Q: The target is a retroviral aspartyl protease from Chloroflexota: MGEVVATLGIWAADGSRIENINMRVDTGASFSQLPGKTLRDLGWIPTLPRLRADLVDGTQTTVEVGEVRVRYGEESLTRLFVFGEEDCPKLLGSDTLQGLRLGVDPVNHVLIDIPTHR

The starting binder is a nanobody, numbered sequentially along its chain: QVKLEESGGGSVQTGGSLRLTCAASGRTSDLAAMGWFRQAPGKEREFVSGIFLADGGTGYADSVKGRFTISRDNAKNTVDLQMNSLKPEDTAIYYCAASRYGDRLRSESSYDYWGQGTQVTVSS

Backbone model:
């Protein structure tokens, strides 16, 4: 089972730079995730209401979430990111993929453009 | 407020070269991208090339790829378009444009500020 990895540009909040970060594509994750320190060092703040997540045993946890501006190819957009623990996996989630109109090619382990609806 | 001023247009023979410069002034720290569009007589304005100011990432229309090169100088707040191997089909008014957000380099709707345009004429 092959891993799909992609490089996503993460804007600094002040627009001064873009940090290119290798991320694992995870279509089972709703929101992308990066270490919170990484995002805060770029100037992003988890200012949105904390999301509640249900665990398998029925308990709930909360995660820090904020808006982050990203770039892929010739496009930029703002997506919600989970501000994870320092050693969290770097995940490129389905919300970001859909916003970029990207799909996964599982044979070649790459992202591909999805045709625009008419 | 951002003002854009194009320079470097003119007339050249087929196969020649021209270099366009766009100078941005005013509140330029808010800009994420700059680009060039062109409009030939009787045609819709079309994307030529664009560049993200933060890291220099570029995009090109297929019709100019390999012949035109966009570059930026953030210290001078300028963007240049080097146009080589010019063809009569490149004849148009070339417009500089700037985007606060850089959503889509190729889309006119992504650009908030526009220059007055400079004429490029390529004779056979």
């Amino acid at each position: 089972m092959g891993e799909v990895v992609a490089t996503l540009g993460i804007w600094a909040a002040d627009g001064s730079r873009i940090e290119n970060i290798n991320m694992r594509v995870d279509t089972g994750a709703s929101f992308s995730q990066l270490p919170g320190k990484t995002l805060r060092d770029l100037g992003w703040i988890p200012t949105l209401p904390r999301l509640r997540a249900d665990l398998v045993d029925g308990t709930q946890t909360t995660v820090e979430v904020g808006e982050v501006r990203v770039r892929y190819g010739e496009e930029s957009l703002t997506r919600l990111f989970v501000f994870g623990e320092e050693d969290c996996p770097k995940l490129l989630g389905s919300d970001t993929l859909q916003g970029l109109r990207l799909g996964v090619d599982p044979v070649n382990h790459v992202l591909i453009d999805i045709p625009t609806h008419r | 407020q951002v003002k854009l001023e194009e320079s470097g247009g003119g007339s050249v023979q087929t196969g020649g070269s021209l270099r366009l410069t766009c100078a941005a002034s005013g509140r330029t720290s808010d800009l994420a991208a700059m680009g060039w569009f062109r409009q030939a007589p009787g045609k819709e304005r079309e994307f030529v090339s664009g560049i993200f100011l933060a890291d220099g990432g570029t995009g090109y229309a297929d019709s100019v790829k390999g012949r035109f090169t966009i570059s930026r100088d953030n210290a001078k707040n300028t963007v240049d378009l080097q146009m080589n191997s010019l063809k009569p089909e490149d004849t148009a008014i070339y417009y500089c444009a700037a985007s606060r957000y850089g959503d889509r380099l190729r889309s006119e709707s992504s650009y908030d500020y526009w220059g007055q345009g400079t004429q490029v004429t390529v004779s056979s």

A: All structures and effects discussed here are model predictions, untested by experiment.

Q: Is changing the binder's phenylalanine 52 to tyrosine likely to strengthen binding?

A: Yes, likely. This CDR2 ring still rests against the target's Trp11, Arg71 and Glu74. It gains hydrogen bonds to Ser76 and the backbone of Glu74 and Glu75, so the added hydroxyl probably explains the gain. This variant becomes the parent sequence.

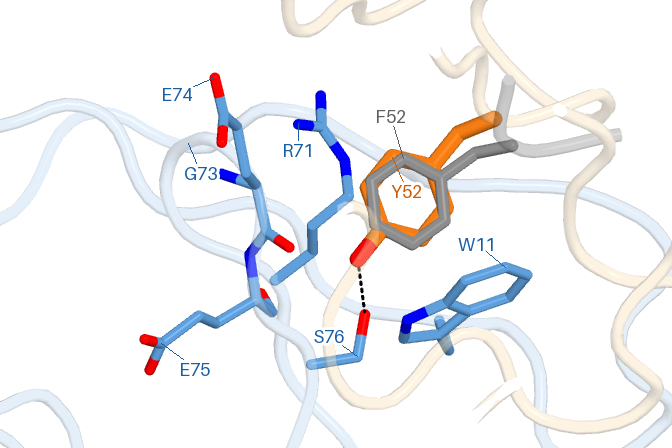
Phenylalanine 52 (gray) to tyrosine (orange), with target residues including Trp11, Glu74 and Ser76 in blue. These views use one predicted model apiece and draw its polar contacts as dashes; the text follows the consensus of the predictions, so the two can differ.

Q: With aspartate 55 to threonine and leucine 105 to arginine, would the binder lose grip?

A: Yes, its predicted grip would loosen sharply. In the parent, Asp55 forms a salt bridge with target Arg71, while Leu105 in CDR3 lies against target Glu74, their backbones hydrogen-bonded. The variant cannot be placed reliably, and either change could be responsible.

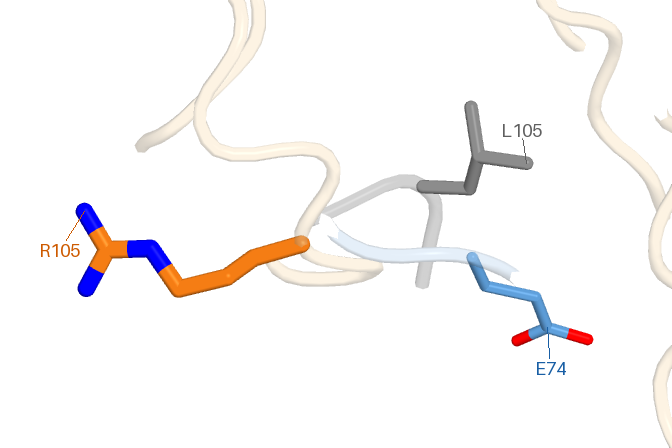
Leucine 105 to arginine, overlaid on the parent pose beside target Glu74.

Q: Does the variant with aspartate 55 to glycine and threonine 58 to methionine bind more tightly than the parent sequence?

A: No, predicted binding is far weaker, with no dependable pose. Glycine gives up Asp55's contacts with target Ile18 and Arg71. Thr58 only grazes target Glu74, but the methionine may also matter.

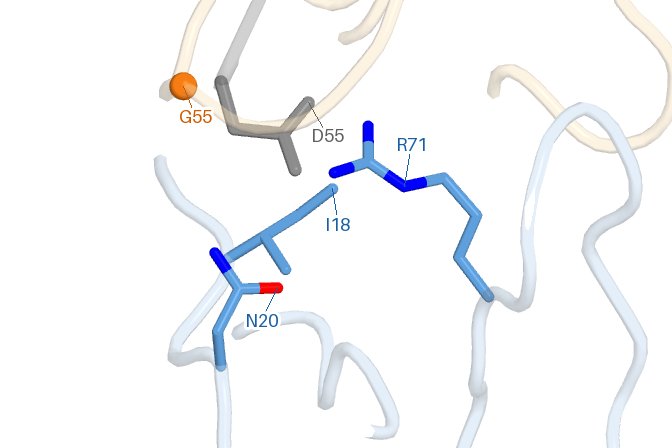
Aspartate 55 to glycine, near target Ile18, Asn20 and Arg71.

Q: How would alanine 32 to lysine change engagement with the target?

A: It leaves predicted engagement about the same. This CDR1 position still touches target Trp11 and now reaches Gly15, without evident benefit. The parent keeps alanine.

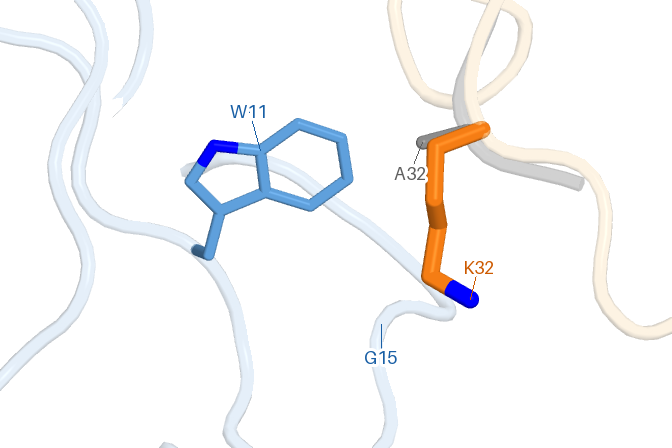
Alanine 32 to lysine, beside target Trp11 and Gly15.

Q: Is tyrosine 52 to aspartate likely to strengthen binding?

A: No, it probably weakens it greatly, and the binding geometry becomes uncertain. Plausibly, aspartate loses the ring's packing against target Trp11 while bringing negative charge near Glu74 and Glu75.

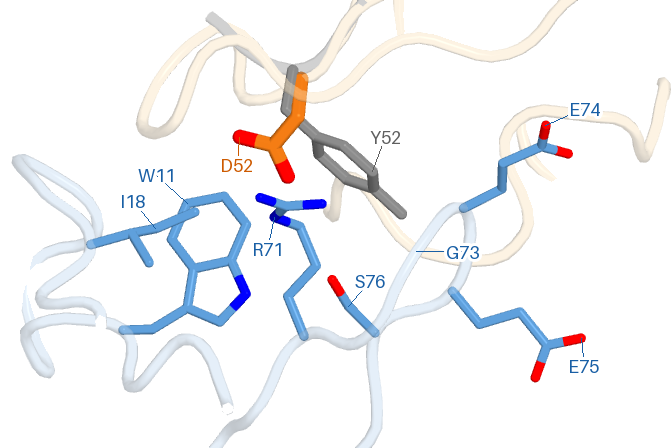
Tyrosine 52 to aspartate, overlaid on the parent pose near target Trp11, Glu74 and Glu75.

Q: With aspartate 55 to histidine and glycine 102 to aspartate, would the binder lose grip?

A: Yes, its modelled grip would loosen greatly. Histidine lacks the negative charge that pairs with target Arg71, and aspartate adds a side chain where Gly102 skims target Arg69, Glu75 and Ser76. No clear pose emerges, and the effects cannot be separated.

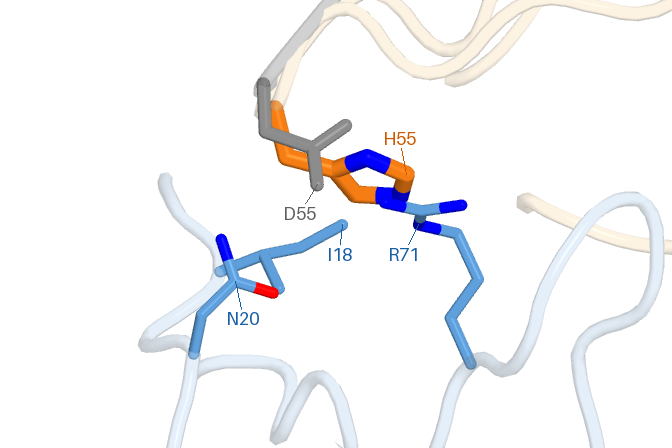
Aspartate 55 to histidine, overlaid on the parent pose near target Ile18 and Arg71.

Q: Does the aspartate 103 to glutamate variant bind more tightly than the parent sequence?

A: No, predicted binding is essentially unchanged. This CDR3 residue loses its salt bridge to target Arg69 but retains its backbone hydrogen bond with Ser76, suggesting that the bridge is dispensable. The parent keeps aspartate.

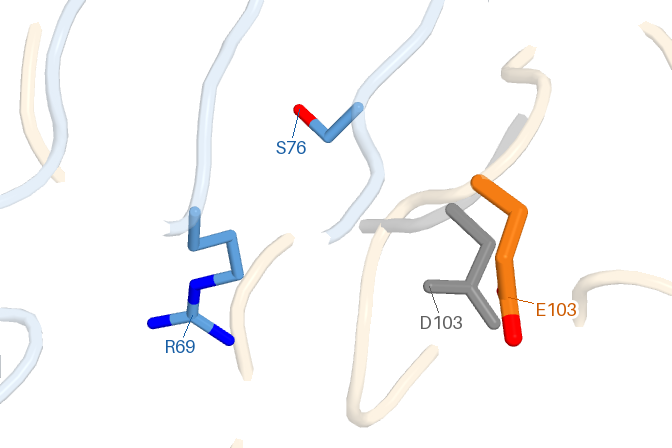
Aspartate 103 to glutamate, with target Arg69 and Ser76.

Q: How would tyrosine 52 to histidine change engagement?

A: It greatly weakens predicted engagement, leaving no trustworthy pose. Histidine is aromatic and polar, but may be too short both to cover target Trp11 and to reach tyrosine's hydrogen-bond partners.

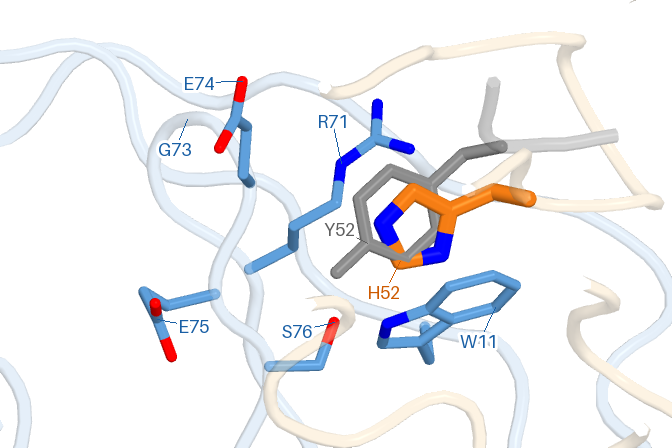
Tyrosine 52 to histidine, among target Trp11, Arg71 and Ser76.

Q: Is tyrosine 52 to aspartate, together with glycine 102 to tyrosine, likely to strengthen binding?

A: No, it probably weakens it severely, with no settled pose. Asp52 alone already does this, presumably by giving up tyrosine's packing and hydrogen bonds, and a ring at binder position 102 does not compensate.

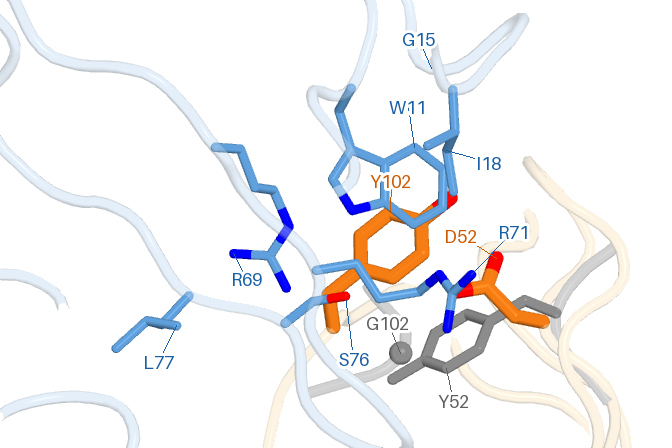
Tyrosine 52 to aspartate and glycine 102 to tyrosine, overlaid on the parent pose near target Trp11, Arg69 and Ser76.

Q: With tyrosine 101 to phenylalanine and aspartate 103 to phenylalanine, would the binder lose grip?

A: Yes, its computed grip would loosen drastically, and its placement is unclear. In the parent, both residues engage target Arg69, Tyr101 by a backbone hydrogen bond and Asp103 by charge. Since Glu103 loses that bridge harmlessly, hydrophobic bulk at 103 or the missing hydroxyl at 101 may be the problem.

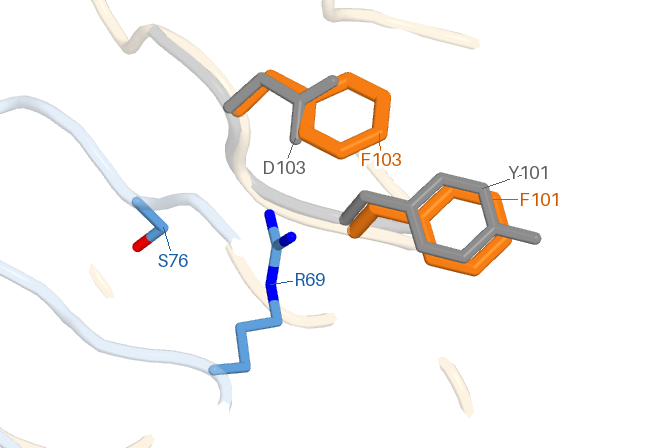
Tyrosine 101 and aspartate 103 each to phenylalanine, overlaid on the parent pose by target Arg69 and Ser76.

Q: Does the tyrosine 52 to methionine variant bind more tightly than the parent sequence?

A: No, binding is predicted to be much weaker, without a reliable pose. Methionine offers neither a ring for target Trp11 nor a hydroxyl for Ser76, so hydrophobicity alone seems insufficient.

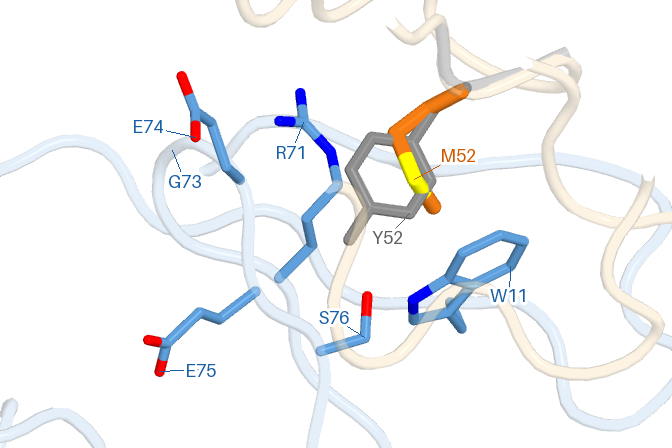
Tyrosine 52 to methionine, overlaid on the parent pose near target Trp11, Arg71 and Ser76.

Q: How would glycine 102 to serine with leucine 105 to asparagine change engagement?

A: The pair sharply weakens modelled engagement and leaves the pose unresolved. Asparagine may lose leucine's packing against target Glu74, or serine may disturb a loop shape that glycine permits.

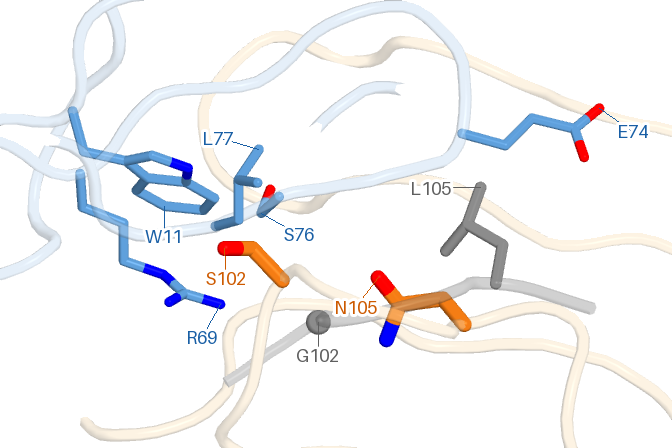
Glycine 102 to serine and leucine 105 to asparagine, overlaid on the parent pose near target Arg69, Glu74 and Ser76.

Q: Is aspartate 103 to phenylalanine with leucine 105 to isoleucine likely to strengthen binding?

A: No, it probably weakens it greatly. The parent residues pair backbone to backbone with target Ser76 and Glu74, respectively. A bulky ring or a beta-branched side chain might upset that pairing, though there is no credible pose to confirm it.

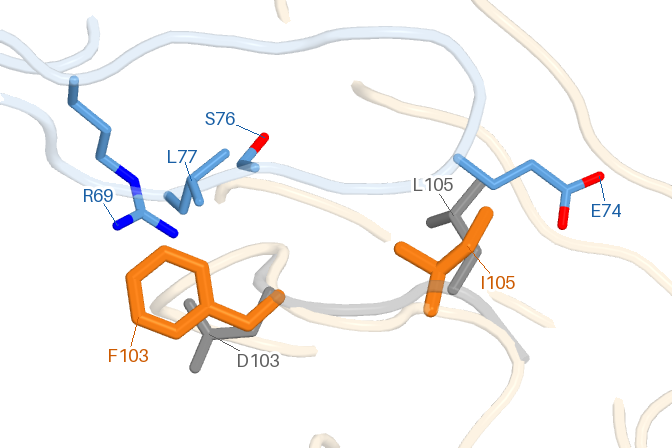
Aspartate 103 to phenylalanine and leucine 105 to isoleucine, overlaid on the parent pose by target Arg69, Glu74 and Ser76.

Q: If the alanine 54 to leucine variant were made, would it lose grip?

A: Yes, its expected grip would be far looser, with no well-defined pose. Ala54 in CDR2 nestles against target Trp11, Arg17 and Ile18, where leucine may be too long to fit.

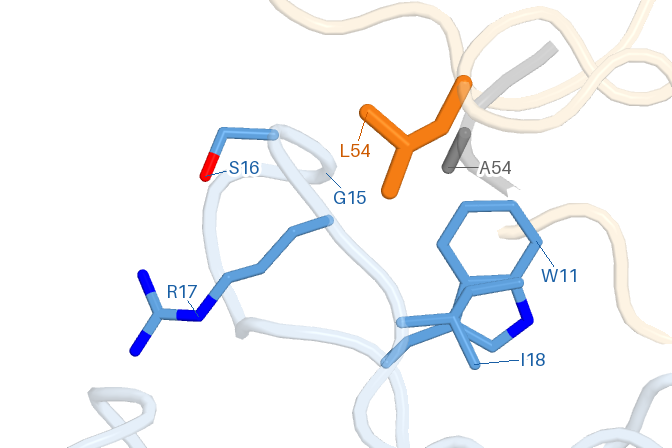
Alanine 54 to leucine, beside target Trp11, Arg17 and Ile18.

Q: Does the glycine 57 to arginine variant bind more tightly than the parent sequence?

A: No, computed binding is far weaker and the pose doubtful. Gly57 in CDR2 just brushes target Arg71, so a long, positive side chain could be crowded or repelled.

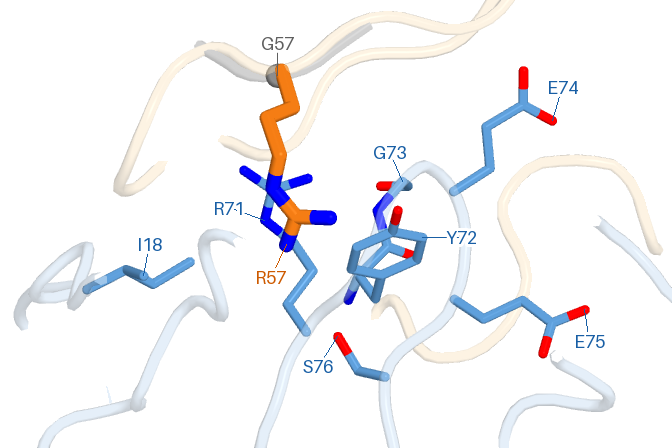
Glycine 57 to arginine, overlaid on the parent pose near target Arg71 and Glu74.

Q: How would alanine 32 to lysine with alanine 54 to valine change engagement?

A: The pair strengthens predicted engagement, and both changes enter the parent sequence. Lys32 still meets target Trp11, and Val54 keeps Trp11, Arg17 and Ile18, while binder Asp55 loses contact with Ile18. Lys32 alone is neutral, which points to valine or the combination. Compact valine may fill space that cannot hold leucine.

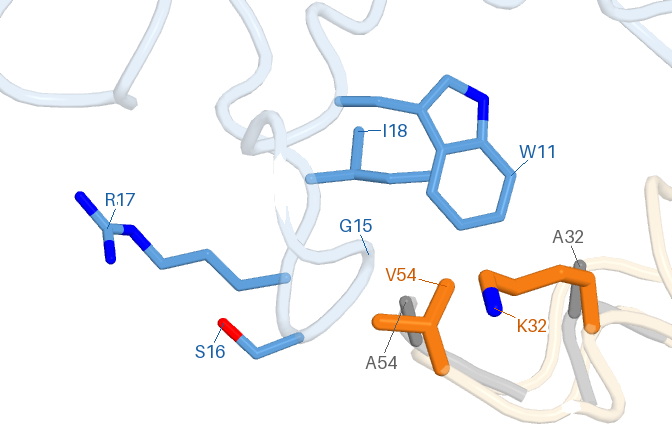
Alanine 32 to lysine and alanine 54 to valine, with target Trp11, Arg17 and Ile18.

Q: Is glycine 57 to valine with tyrosine 101 to arginine likely to strengthen binding?

A: Yes, likely, and both changes are kept. Val57 presses against target Arg71, which glycine hardly reaches, while binder Arg101 preserves the backbone hydrogen bond to target Arg69. The added uncharged packing is a plausible cause, but neither change is assessed alone.

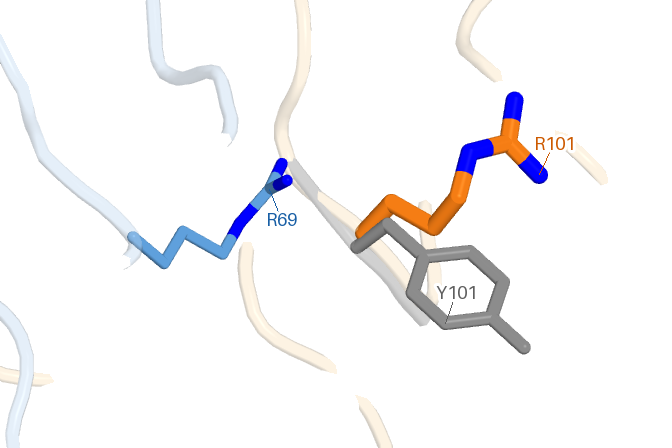
Tyrosine 101 to arginine, beside target Arg69.

Q: Which design is best overall?

A: The one carrying Lys32, Tyr52, Val54, Val57 and Arg101. It is predicted to bind far better than the starting nanobody, with moderate confidence in its interface.

Its sequence is: QVKLEESGGGSVQTGGSLRLTCAASGRTSDLKAMGWFRQAPGKEREFVSGIYLVDGVTGYADSVKGRFTISRDNAKNTVDLQMNSLKPEDTAIYYCAASRRGDRLRSESSYDYWGQGTQVTVSS

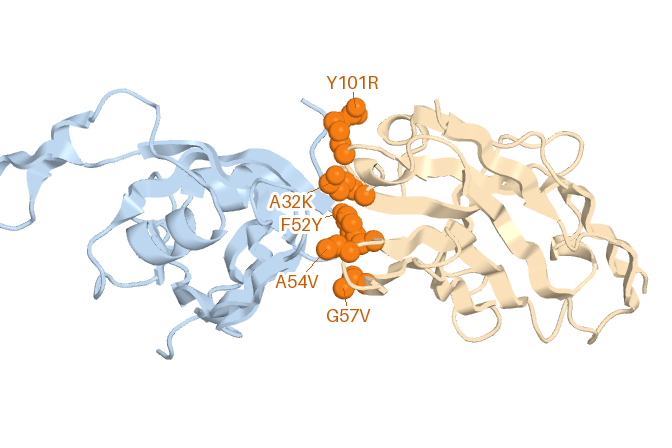
The final complex, with the target pale blue, the binder pale orange and the changed side chains as orange spheres.

Q: What does this target want from a binder?

A: The predictions favor a close CDR2 fit around target Trp11, Ile18 and Arg71. At binder position 52, tyrosine supplies both packing and hydrogen bonds. Valines suit 54 and 57, though each arrives with a second change, and Asp55 provides a negative partner for target Arg71.

In CDR3, they favor keeping the backbone hydrogen bonds from binder positions 101, 103 and 105 to target Arg69, Ser76 and Glu74. Either acidic residue serves at 103. Binder Arg104 and Arg106 form salt bridges with target Glu75 and Glu74, although no variant probes them.

The predictions disfavor aspartate, histidine or methionine at 52, leucine at 54 and arginine at 57. Replacing binder Asp55, Gly102 or Leu105, or putting phenylalanine at 103, also looks risky, but that evidence comes only from paired changes.